User: The target is a bacterial protein from Pseudomonadota, annotated as containing a beta-lactamase hydrolase-like protein phosphatase-like domain.

Target sequence: MDIRVITPEFSAAPQIEATDLPAIADAGYKTLICNRPDGEAPDQTGSDEMAAAAKAAGLTFHLVPFAGMISPETQAAFDAVMDSAEGPVLAYCRSGTRSTTIWALSMARSTESDALISAAAGGGYDLAPMKPMMDARRG

Starting nanobody: QVQLVESGGGLVQPGGRLRLSCAASGFIFSFYSMQWYRQSPGTERELVAAIRYNGKRTDYGDSVKGRFTISRDNAKTTVYLEMNSLKPEDTATYYCSARAIRKNYWGRGTQVTVSS

Co-folded model of the target and the binder:
Amino acid sequence: MDIRVITPEFSAAPQIEATDLPAIADAGYKTLICNRPDGEAPDQTGSDEMAAAAKAAGLTFHLVPFAGMISPETQAAFDAVMDSAEGPVLAYCRSGTRSTTIWALSMARSTESDALISAAAGGGYDLAPMKPMMDARRG
Amino acid sequence: QVQLVESGGGLVQPGGRLRLSCAASGFIFSFYSMQWYRQSPGTERELVAAIRYNGKRTDYGDSVKGRFTISRDNAKTTVYLEMNSLKPEDTATYYCSARAIRKNYWGRGTQVTVSS
Repeated sequence: MDIRVITPEFSAAPQIEATDLPAIADAGYKTLICNRPDGEAPDQTGSDEMAAAAKAAGLTFHLVPFAGMISPETQAAFDAVMDSAEGPVLAYCRSGTRSTTIWALSMARSTESDALISAAAGGGYDLAPMKPMMDARRG
Repeated sequence: QVQLVESGGGLVQPGGRLRLSCAASGFIFSFYSMQWYRQSPGTERELVAAIRYNGKRTDYGDSVKGRFTISRDNAKTTVYLEMNSLKPEDTATYYCSARAIRKNYWGRGTQVTVSS
């Protein structure tokens, strides 16, 4: 598994497997978010299997799937999960990019976009192209 | 350079109140969950209160629930501890802490003494 630490409270990853979840729980994560719609790849572990494995490992699981543009409804669902989550949080999608993007947009209302871009870069994600969207959320 | 600087400690009578502040610098404050710990001589440091990075979740030690309130102001990069109904057993050095990936950062502490 390939966990990309973004902040002390949030990490992203490419697709993870049900067998990774005990180690994720042992590493101190409390909440797992799947941002990947089911069926994107033929060998993709589905969200139902991941939810069951997360419960067995003592992790809280949330499914907030999206591809392409993030709808206001999807952003609100992600924000609500982050507001209620017992941390730290791990989110995954195909590469971790969608997970890191929606996280950055969630934080952008209260955090400068340059700080978010720098944190994402520390995990290997280039969010510089998203700066205008983050700045728009800041107000 | 991470710095956490506590203030607001002092001598107070039983039943009194104090407000502790912790000014933080050297890191992006809104990324960090913050805590208050306390320690009396001869004892282990104990968690008093914790607040999540976004302020949406708080936790308290059993001995202070209902009497103490943790809060944060991300614009001022400051975390607070409102202490009400103080008791002699609350006497301790109070430490501010920020959770980090490899280790917590700690302030130098501020003394609270509850005595008649």

Where does this binder sit?

Model: Numbering each chain sequentially, its CDR1 loop meets target helices around Met107 and Ala115, CDR2 faces the target's acidic Glu9, Asp83 and Glu86, and CDR3 lies on target Val5 and Pro8. All structures and binding changes here are computed, not measured.

User: Where does p.Ile28Thr land relative to the start?

Model: Above it in predicted binding, so it becomes the template, the best design so far. In CDR1, isoleucine rested on target Ala115; threonine only grazes Thr111 and Ala115. A smaller, more polar group may suit this edge.

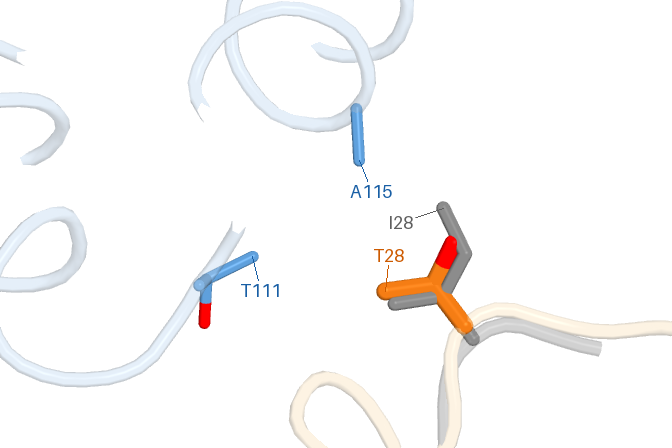
p.Ile28Thr, old side chain gray and new orange, with target Thr111 and Ala115 in blue. These views use one predicted model apiece and draw its polar contacts as dashes; a bond that most other predictions lack is treated as absent in the text.

User: True or false: with p.Thr28Ser, the binder no longer binds as well as the template.

Model: True, predicted binding is far weaker. Serine has no lasting target contact, and binder Ser30 and Asn54 lose hydrogen bonds, despite gains elsewhere in CDR2. Threonine's methyl may help position the loop.

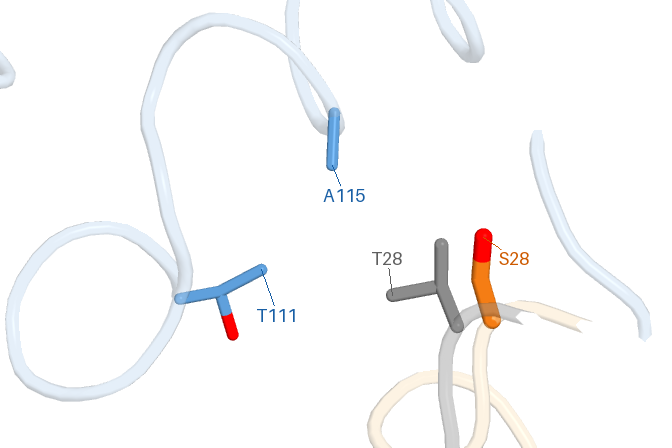
p.Thr28Ser beside target Thr111 and Ala115.

User: Does p.Phe31Thr strengthen the binder's hold?

Model: No, modelled binding gets much weaker. This CDR1 ring sat in a largely hydrophobic patch including target Trp103, Met107, Leu116 and Ala119. Threonine is probably too small to fill it, though the variant cannot be placed reliably.

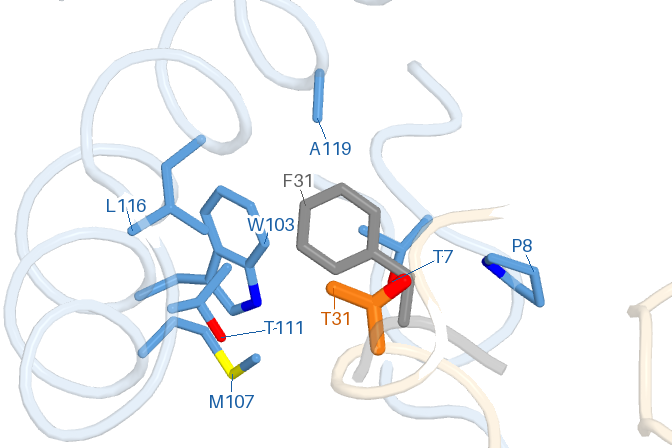
p.Phe31Thr among target Trp103, Met107 and Leu116.

User: Where does p.Phe31Trp land?

Model: Below the template in the predictions. Tryptophan reaches target Pro8 but gives up Trp103, Met107, Thr111 and Leu116, suggesting that the bigger ring cannot settle into the same space.

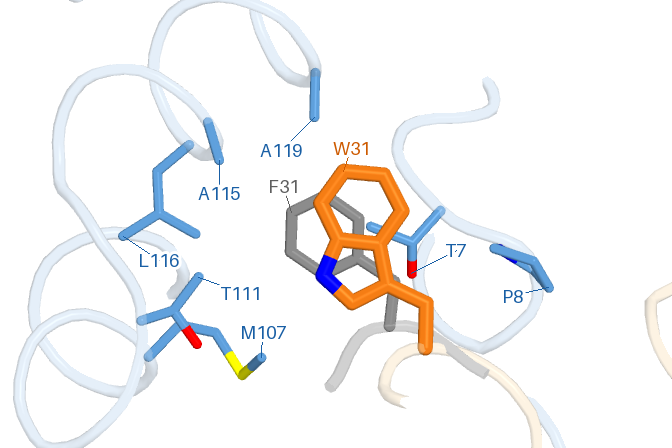
p.Phe31Trp among target Pro8, Met107 and Ala119.

User: True or false: p.Lys56Tyr weakens binding.

Model: False; it is predicted to bind about as well, and the template keeps lysine. Either side chain lies against target Asp83, so this CDR2 position seems not to depend on charge.

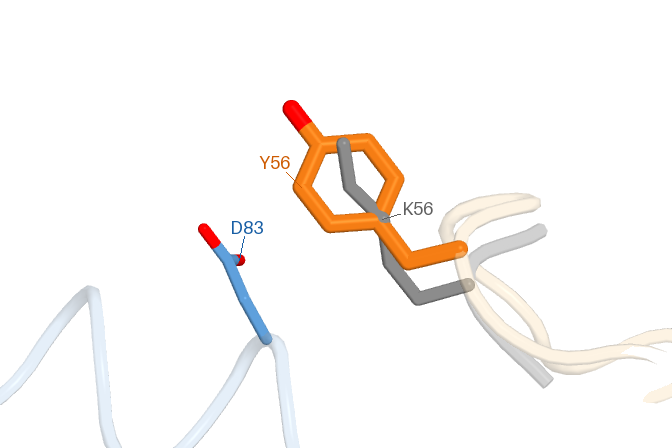
p.Lys56Tyr beside target Asp83.

User: Does p.Ile101His tighten the hold?

Model: No, computed binding stays roughly where it was, and isoleucine remains. In CDR3, histidine retains the contact with target Val5 but drops Pro8, apparently at little cost.

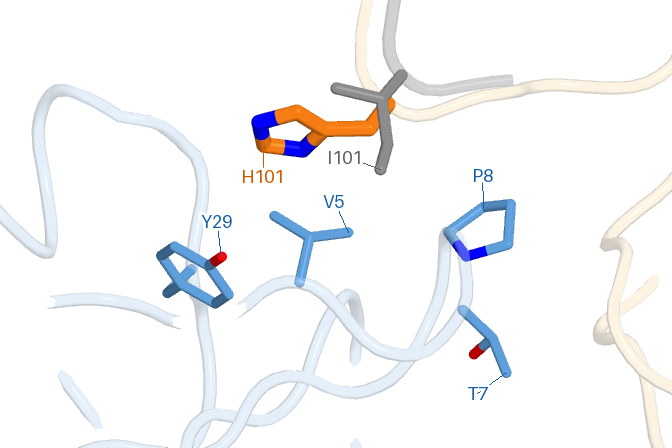
p.Ile101His near target Val5 and Pro8.

User: Where does a trial pairing p.Ser30His and p.Asn54Ser land?

Model: Far below the template, by prediction. Binder Ser30 hydrogen-bonded to target Thr111, and binder Asn54 to the target's Met82 backbone. Histidine now merely brushes the Thr111 region, and serine brushes target Asp83. Losing both bonds plausibly hurts, but the replacements cannot be judged separately.

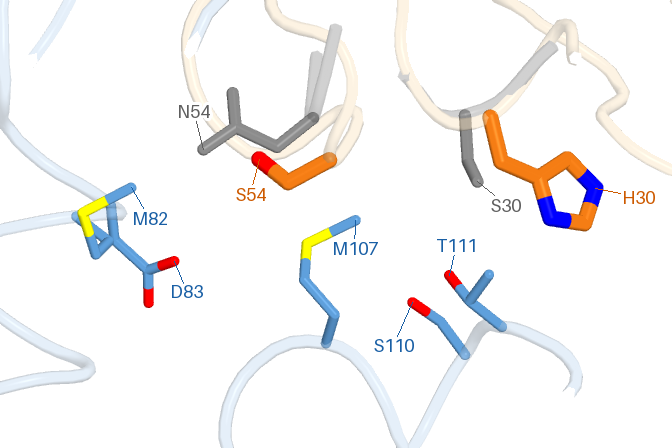
p.Ser30His and p.Asn54Ser with target Met82, Asp83 and Thr111.

User: True or false: with p.Asn54Tyr and p.Arg99Trp, binding falls short of the template's.

Model: True, by a large predicted margin. Tyrosine trades the backbone bond for packing against target Met82, Asp83 and Met107 and hydrogen bonds to Ser106 and Arg109. In CDR3, tryptophan leans on target Glu9 and Pro88, where arginine skimmed Pro8 and Glu9. However, binder Ile101 leaves target Val5 and Pro8, so the added bulk may disturb the fit.

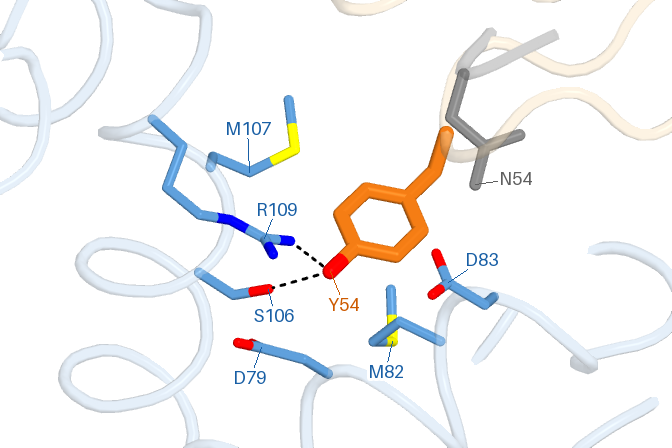
p.Asn54Tyr among target Met82, Asp83, Ser106 and Arg109.

User: Does p.Phe31Leu strengthen binding?

Model: No, it is expected to weaken. Of the ring's target contacts, leucine keeps only Thr7 and Thr111. Hydrophobicity alone seems insufficient without phenylalanine's size and flat shape.

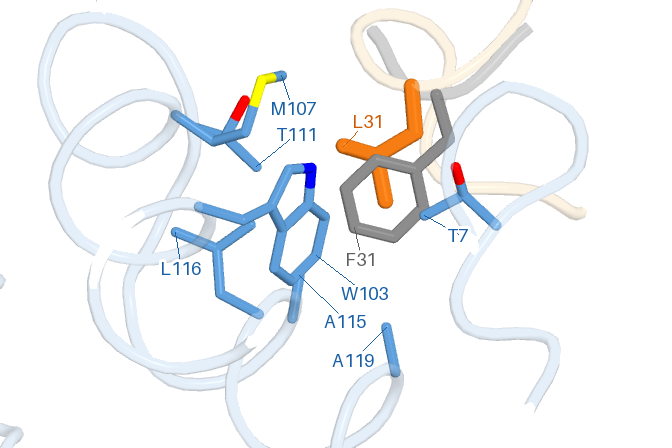
p.Phe31Leu among target Thr7, Trp103 and Thr111.

User: Where do p.Arg52Asn and p.Tyr53Phe together land?

Model: Above the template in predicted binding, and both CDR2 replacements carry forward. Position 52 gives up a salt bridge to target Glu9 and contacts with Gly87 for a hydrogen bond to the Asp83 backbone. The ring at 53, without its hydroxyl, keeps target Met107 and exchanges Glu9 for Met82, plausibly a better nonpolar match. Binder Asn54 also switches its hydrogen bond to target Asp83.

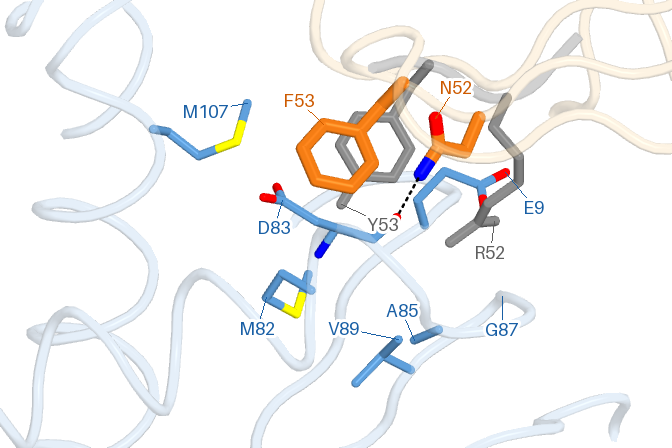
p.Arg52Asn and p.Tyr53Phe with target Glu9, Met82, Asp83 and Met107.

User: True or false: p.Tyr32Met binds less well than this new template.

Model: True, far less well in the model. Both residues pack from CDR1 against target Pro8, and the binder even gains contacts elsewhere, so the contacts do not explain the drop.

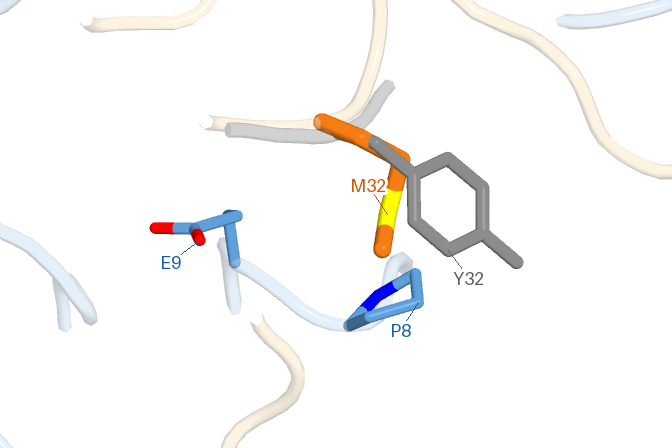
p.Tyr32Met beside target Pro8 and Glu9.

User: Do p.Ser33Asn and p.Arg99Phe strengthen the hold?

Model: No, predicted binding falls sharply. In the template, binder Ser33 hydrogen-bonds to target Glu9, and binder Arg99 forms a salt bridge with it. Disrupting that pairing may be costly, but the variant has no dependable structure, and neither replacement can be singled out.

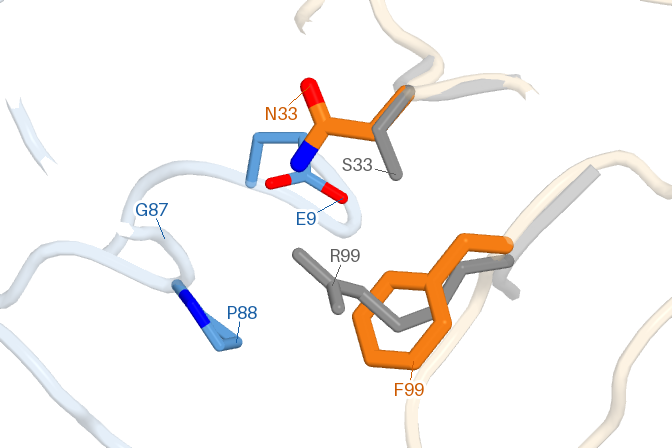
p.Ser33Asn and p.Arg99Phe, overlaid on the template's pose, with target Glu9, Gly87 and Pro88.

User: Where does p.Asn54Arg land?

Model: Above the template in computed binding, and it is kept. Asparagine hydrogen-bonded to target Asp83. Arginine forms salt bridges with Asp79 and Asp83, lies along Met82 and bonds to the Ser106 backbone. Its reach and positive charge appear to suit this acidic helix face.

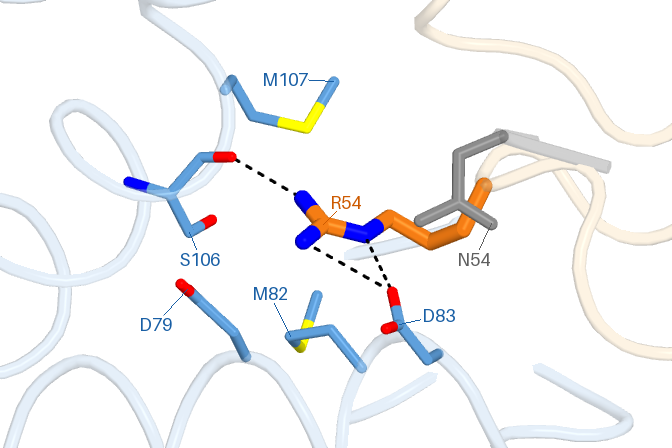
p.Asn54Arg among target Asp79, Met82, Asp83 and Ser106.

User: True or false: p.Thr28Arg loosens the binder's hold.

Model: True, the predicted loss is large. Arginine presses on target Ala115, which threonine only grazed, while binder Arg54 loses its bridge to target Asp79. Bulk at this edge may shift the binder.

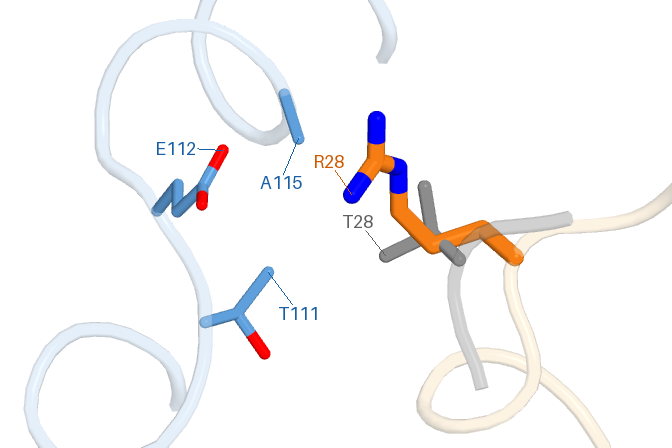
p.Thr28Arg near target Thr111, Glu112 and Ala115.

User: Does p.Arg54His strengthen binding?

Model: No, it is modelled as much weaker. Histidine touches target Met82 and Asp83 and bonds to their backbone, but the salt bridges and Ser106 contacts disappear, as fits a shorter, mostly neutral side chain.

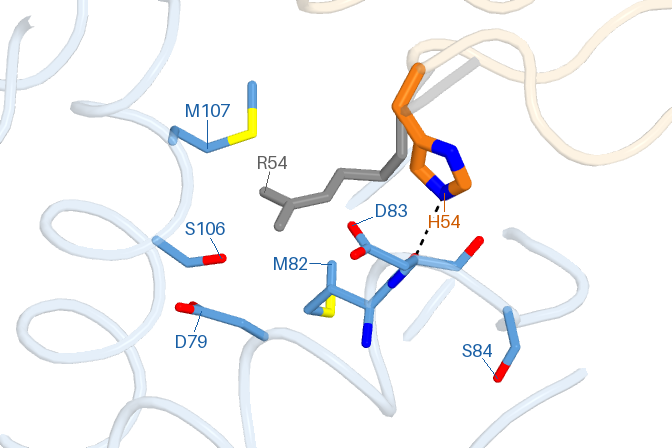
p.Arg54His among target Asp79, Met82 and Asp83.

User: Where does the trial of p.Phe53Pro with p.Arg99Phe land?

Model: Far below the template in the predictions. Proline keeps target Glu9 but loses Met82 and Met107. Phenylalanine at 99 rests on target Glu9 and Pro88 without the salt bridge, and binder Ile101 leaves target Val5 and Pro8. Either replacement could be responsible.

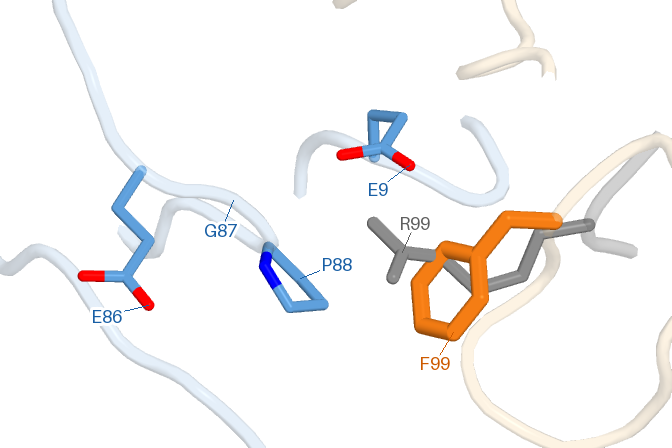
p.Arg99Phe near target Glu9 and Pro88.

User: True or false: with p.Phe53Tyr, the binder no longer matches the template.

Model: True, it is predicted to bind less well. Tyrosine keeps target Glu9 and Met107 but loses Met82, while binder Asn52 and Arg54 lose their links to target Ala85 and Asp79, respectively. This isolates the hydroxyl, which seems unwelcome beside the methionines.

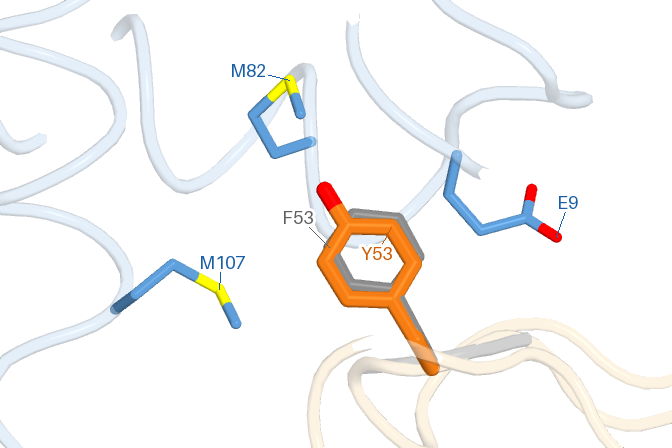
p.Phe53Tyr among target Glu9, Met82 and Met107.

User: Which design is best overall?

Model: The one carrying p.Ile28Thr, p.Arg52Asn, p.Tyr53Phe and p.Asn54Arg. It is predicted to bind far better than the start, with a confidently modelled interface.

Its sequence: QVQLVESGGGLVQPGGRLRLSCAASGFTFSFYSMQWYRQSPGTERELVAAINFRGKRTDYGDSVKGRFTISRDNAKTTVYLEMNSLKPEDTATYYCSARAIRKNYWGRGTQVTVSS

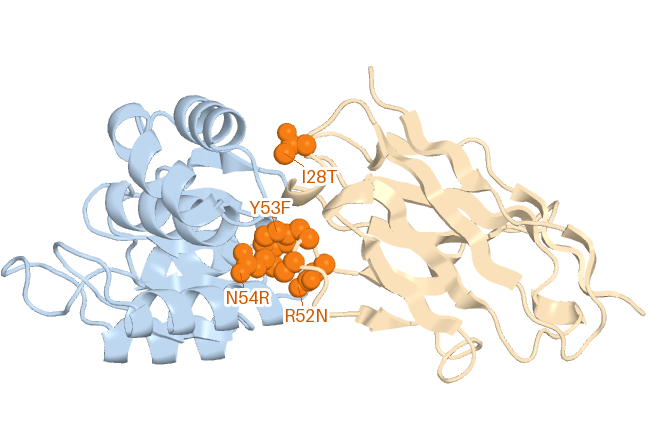
The final complex, target pale blue and binder pale orange, with changed side chains as orange spheres.

User: What does this target want from a binder?

Model: The predictions favor phenylalanine at binder position 31 for the hydrophobic patch, another at 53 against target Met82 and Met107, and arginine at 54 for target Asp79 and Asp83. Around these, they prefer binder Thr28 and Tyr32. They also support binder Ser30 facing target Thr111, binder Asn52 bonding to the target backbone, and binder Ser33 and Arg99 facing target Glu9, though these positions change only in paired trials.

Binder positions 56 and 101 each tolerate the replacement tried. The predictions discourage resizing the ring at 31, restoring the hydroxyl at 53, shortening Arg54, or putting serine or arginine at 28, and extra contacts alone do not ensure better computed binding.